Client: A valine set between two prolines marks this site on a bacterial cupin type-2 domain-containing protein. What does a 93-residue minibinder need to sit there?

The target: MATVRGVTVVGLGDVDPVPLPLDSWSRVLISSATVGDNQSCLGYSVFTPGMATDDLSHEVEELAYVVSGSGELRLEDGVVAITEGSAAFIAAEVWHTVANTGDDDLIMVFAFTSSDYPPTDHKPSRLIDDNG

The starting binder: HRLLISPERAAEFQSRAYNILYALYGGAKTDEERREKLEEAEELIDEIAEAAAEHGISEEDLEWLEIMFRALESIDPDVAARILEAIEEIRRQ

Computed backbone of the complex, before any changes:
């Protein structure tokens, strides 16, 4: 990790992973812990095949980008496919489950408009009727 | 004869564990804030233990909790050790 003239660079090896089920994980790269006076945060997640997150609702909007793999966002009113090279905007407080429906890791970058990972509500994953 | 905790109750425990972990890894700025979140983790495992004694808890939920709380080893190994021992005690019931 290096900081020069208001520029801070954080590599994956500079932060510990947050462990998730099925050997999945997240790393929060840009946050108040790595920068200090930042207004937004950014992280990197690896969802292994078959992983589906809890249903999540964040207090702030989220930007996400699919670096590799494919899957879907499961919402109250439907399902939206996400694929490599696509970006997603998730409005504040919208409930969503991220699911890796493919055979390879789903790798995503995420960002929030808060300096740290925001307060987030959880409920059981949206797994209802997902027979593909 | 005990019934397992409800899926809703399990999700509430998971939500609190997720928020504690992300606060510690992604935002706790002072020793007081860090200590407060670690106290919340110990309170959470006490509540889970009480619920498990009354209702039972699945091995799947325990394994998930163990994964989450093992992450605390890099933040406060003494707190992590106490919580992991509490999970093992629940498992032995």

Consultant: Every structure and outcome here is computed, not measured. That valine is the target's Val18, and the binder's first helix rests Tyr22 and Tyr25 against it. The binder's third helix covers the target's Pro19 and Pro21. Each round edits the current lead, initially the starting binder, and is compared with it.

Client: How does S15Y/Y22W/I67V/M68Q fare?

Consultant: It comes out behind in the prediction, with no reliable placement. The binder's Tyr22 lies against target Val18, Val28 and Tyr117 and hydrogen-bonds to Ser26. Tryptophan is bulkier and lacks the hydroxyl, which may matter, but four edits share this result.

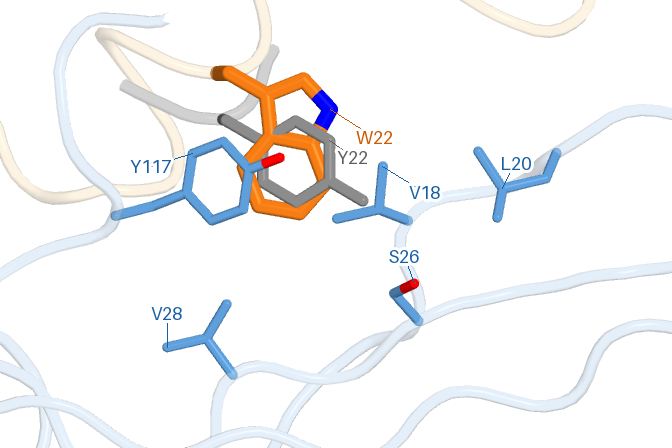
Y22W near target Val18, Ser26 and Tyr117, with the old side chain gray, the new one orange and target residues blue. Only one of the repeated predictions is pictured each time, with dashes for its possible hydrogen bonds; a bond that most other predictions lack is treated as absent in the text.

Client: What about G26A?

Consultant: It falls behind, and its pose is uncertain. The binder's Gly26, in the loop after the first helix, only grazes target Ser31, Ser32, Asp116 and Tyr117. Those contacts don't explain why a methyl group costs anything.

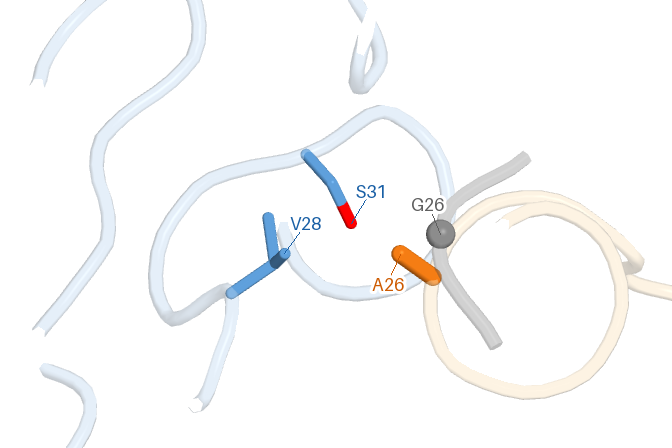
G26A beside target Val28 and Ser31.

Client: And A11F/S15Y/K29H?

Consultant: The prediction puts it behind, without a dependable pose. Small binder side chains facing target Lys123 and His122 become large rings, and the lysine pairing with target Asp116 goes. Crowding or the lost charge could be responsible.

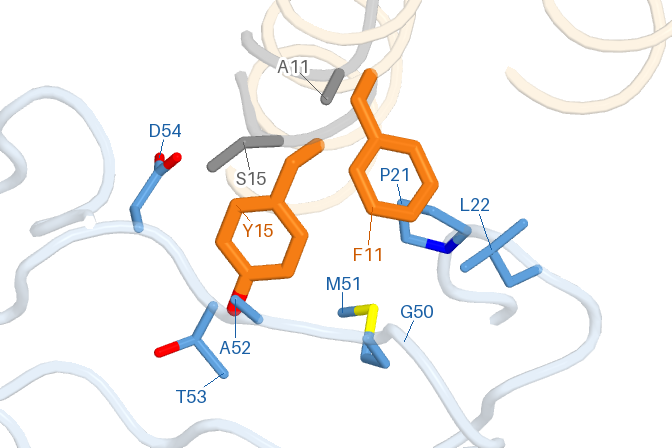
S15Y and A11F near target Pro21, Met51 and Asp54, with the old binder overlaid on the new pose.

Client: What does K29L do?

Consultant: It comes out behind, with no settled placement. The binder's loop residue Lys29 touches target Ser32 and forms a salt bridge with Asp116. Leucine cannot supply that charge, which plausibly helps hold the starting design.

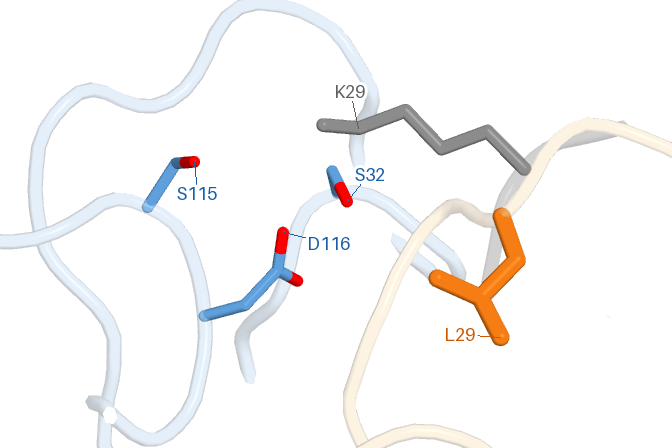
K29L beside target Ser32 and Asp116.

Client: How about S15N/L21F/G26E?

Consultant: This variant trails the current lead, and its position is unresolved. Glutamate in the binder's loop might repel target Asp116, though the edits facing target His122 and Val18 could also contribute.

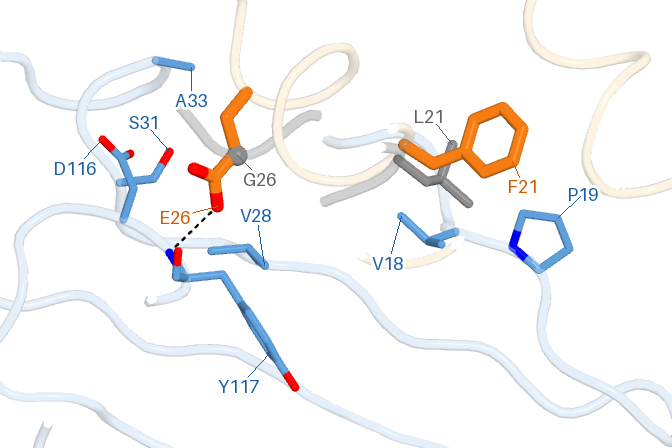
G26E and L21F near target Val18, Ser31 and Asp116.

Client: And G26H?

Consultant: It lands behind, with no trustworthy pose. An imidazole ring may be hard to accommodate where the binder's loop approaches target Ser31.

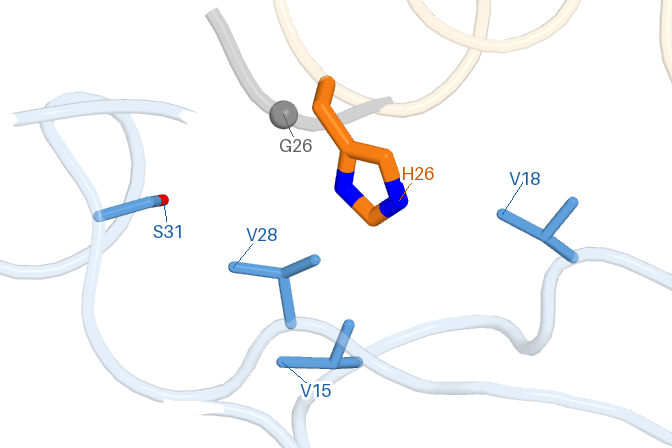
G26H near target Val18, Val28 and Ser31.

Client: What happens with Q14E?

Consultant: It comes out ahead in the prediction and becomes the current lead. On the binder's first helix, Gln14 hardly reaches target Asp54, while Glu14 puts a like charge near it, which cannot explain a gain. Elsewhere, the binder's Tyr18 picks up contact with target Val18 and a hydrogen bond to the Pro19 backbone, so the benefit may be indirect.

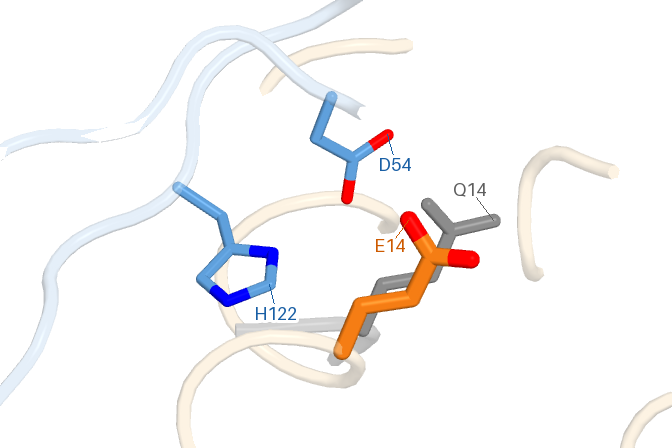
Q14E beside target Asp54 and His122.

Client: How does R2K/E14M/I67V compare?

Consultant: It drops behind and cannot be placed reliably. The binder's Arg2 has no steady contact to lose, but trimming Ile67 may weaken packing against target Pro19. Removing the like charge near target Asp54 is not enough to carry the set.

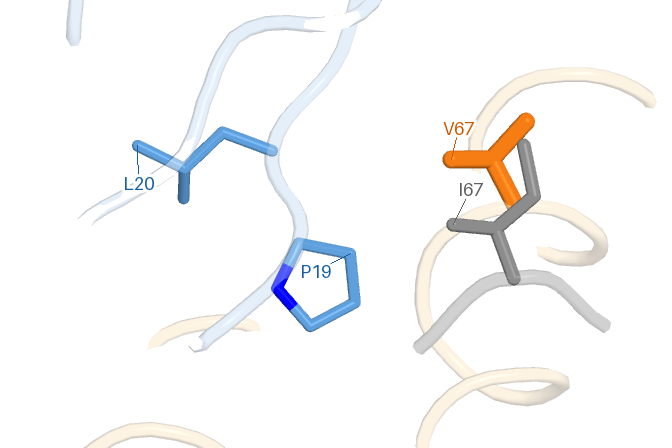
I67V beside target Pro19 and Leu20.

Client: And R2F/A11L/L21T/A71L?

Consultant: That comes out far behind, with no credible pose. The binder's Ala11 nestles against target His122, Lys123 and Pro124, and its Ala71 against Pro19, so leucines may not fit. Threonine also offers target Val18 less nonpolar surface than the binder's Leu21 does. This round cannot separate those effects.

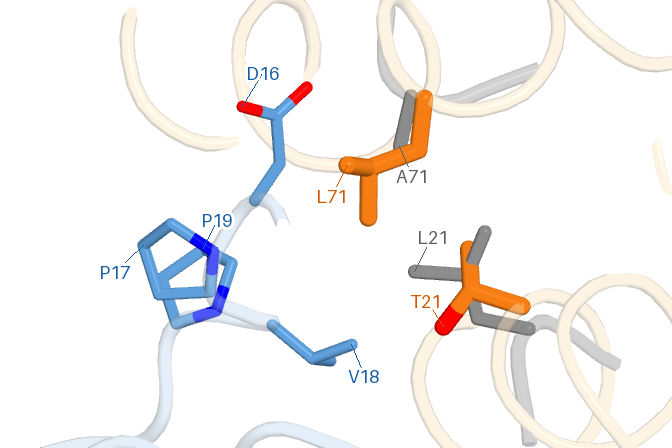
A71L and L21T near target Val18 and Pro19, with the old binder overlaid on the new pose.

Client: What about Y25I?

Consultant: The prediction puts it far ahead, and it joins Q14E in the current lead. At the end of the binder's first helix, Tyr25 contacts target Asp16 and Val18; Ile25 keeps both and adds Pro17. A compact, branched side chain probably fits this stretch more closely than the long aromatic one.

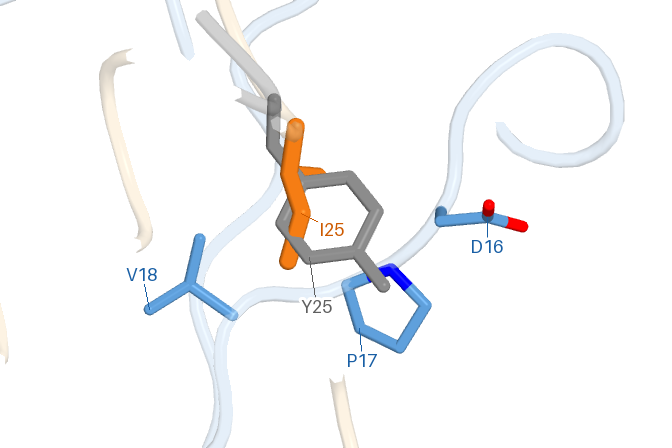
Y25I beside target Asp16, Pro17 and Val18.

Client: How does G26I do?

Consultant: It falls far behind, leaving the pose in doubt. In the current lead, the binder's Gly26 backbone hydrogen-bonds to target Ser31. Isoleucine branches close to the backbone and may distort that approach.

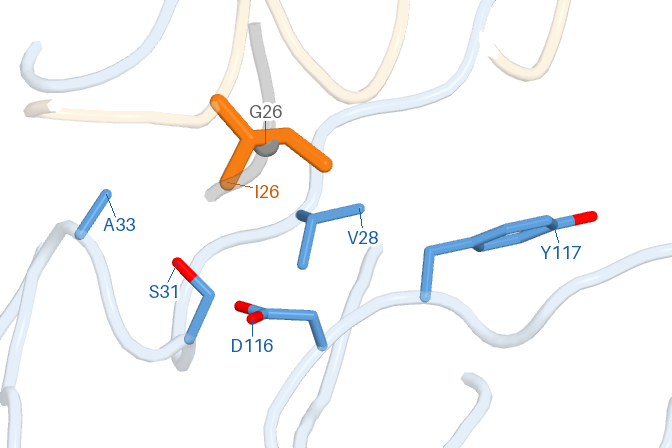
G26I near target Val28, Ser31 and Tyr117.

Client: And A71F?

Consultant: It comes out behind. On the binder's third helix, Ala71 touches target Pro19, whereas Phe71 meets Asp16 instead. The binder's Ile25 loses its packing against target Asp16 and Val18, and its Tyr22 loses packing against Ser26. The ring seems to gain one contact by disturbing others.

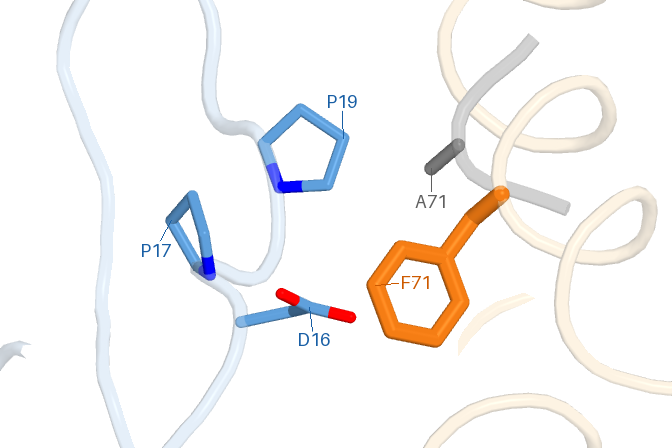
A71F near target Asp16, Pro17 and Pro19.

Client: What of P7I/S15R/N19L/Y22M?

Consultant: It ends up far behind, with no clear placement. The binder's Ser15 and Asn19 hydrogen-bond to the target's Thr120 backbone, its Tyr22 bonds to Ser26, and its Pro7 rests on Pro124. Leucine and methionine side chains cannot replace those bonds, a likely cost, though no edit is isolated.

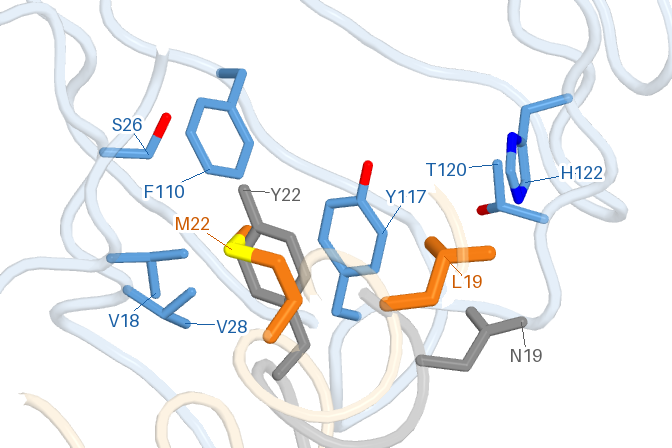
Y22M and N19L near target Ser26, Tyr117 and Thr120.

Client: How does E14R/W64E/S74N fare?

Consultant: It moves ahead, and all three edits enter the current lead. The binder's Arg14 turns the like-charge pairing with target Asp54 into a salt bridge. On its third helix, Glu64 keeps tryptophan's contact with target Pro21 but loses Leu20, and Asn74 gives up serine's hydrogen bond to target Asp16. The salt bridge may outweigh those losses, but it is never tested alone.

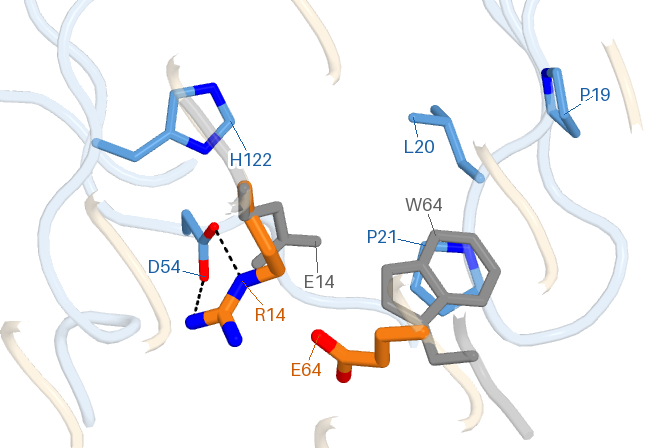
W64E and E14R near target Leu20, Pro21 and Asp54.

Client: And I25K/G26A/E64V/M68I?

Consultant: This set comes out ahead and is carried forward whole. The binder's Lys25 still lies against target Val18 and now forms a salt bridge with Asp16, suiting lysine's nonpolar stem and charged tip. The binder's Ala26 keeps the backbone bond to target Ser31 and adds contact with Val28. Its Val64 stays on target Pro21, while Ile68 makes no steady contact where methionine brushed Pro19. G26A alone falls behind in the starting binder, so either its setting matters or the other edits compensate.

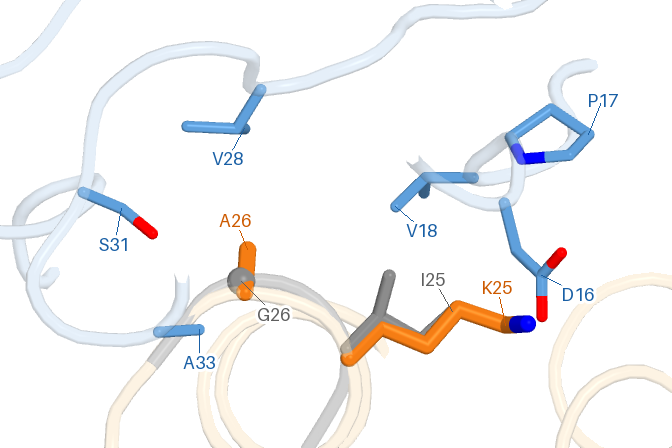
I25K and G26A near target Asp16, Val18, Val28 and Ser31.

Client: What about Y18L/L21E/V64F/I67E?

Consultant: The prediction leaves it far behind, without a reliable pose. The binder's Tyr18 contacts target Val18, Leu20 and His122 and hydrogen-bonds to the Pro19 backbone, a bond leucine cannot make. Glutamates also replace the binder's nonpolar contacts with target Val18 and Pro19, where burying charge is probably costly. Any of the four edits may contribute.

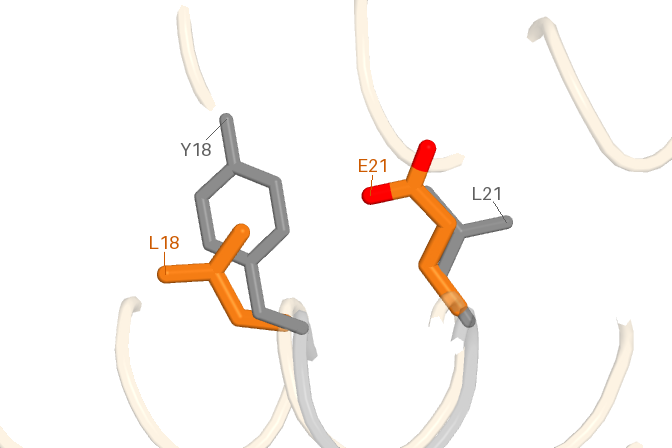
Y18L and L21E, with the old binder overlaid on the new pose and no target residue close enough to draw.

Client: Which design ranks highest overall?

Consultant: The current lead, which differs from the start by Q14R/Y25K/G26A/W64V/M68I/S74N. It comes out far ahead of the start, with a confidently predicted interface.

Its sequence: HRLLISPERAAEFRSRAYNILYALKAGAKTDEERREKLEEAEELIDEIAEAAAEHGISEEDLEVLEIIFRALENIDPDVAARILEAIEEIRRQ

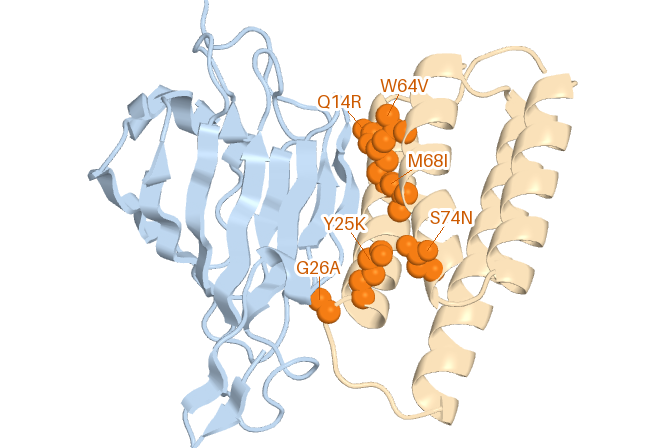
The final complex, with the target pale blue, the binder pale orange and side chains that differ from the start as orange spheres.

Client: So what does this target want from a binder?

Consultant: The predictions favor a first helix that covers target Val18 with the binder's Tyr18, Leu21 and Tyr22, the tyrosines also bonding to the target's Pro19 backbone and Ser26. Along that helix, they favor a small Ala11 against target His122 through Pro124, and polar Ser15 and Asn19 reaching the target's Thr120 backbone.

At binder position 25, isoleucine is clearly preferred to tyrosine. The best design has lysine there and arginine at 14, facing target Asp16 and Asp54, although both arrive alongside other edits. Modest nonpolar side chains at binder positions 64, 67 and 71 cover target Pro21 and Pro19.

The predictions disfavor the side chains larger than alanine tried at binder positions 26 and 71. More tentatively, since the evidence comes from grouped edits, they disfavor replacing either central tyrosine, enlarging binder positions 11 and 15, or putting acidic side chains against target Val18 and Pro19.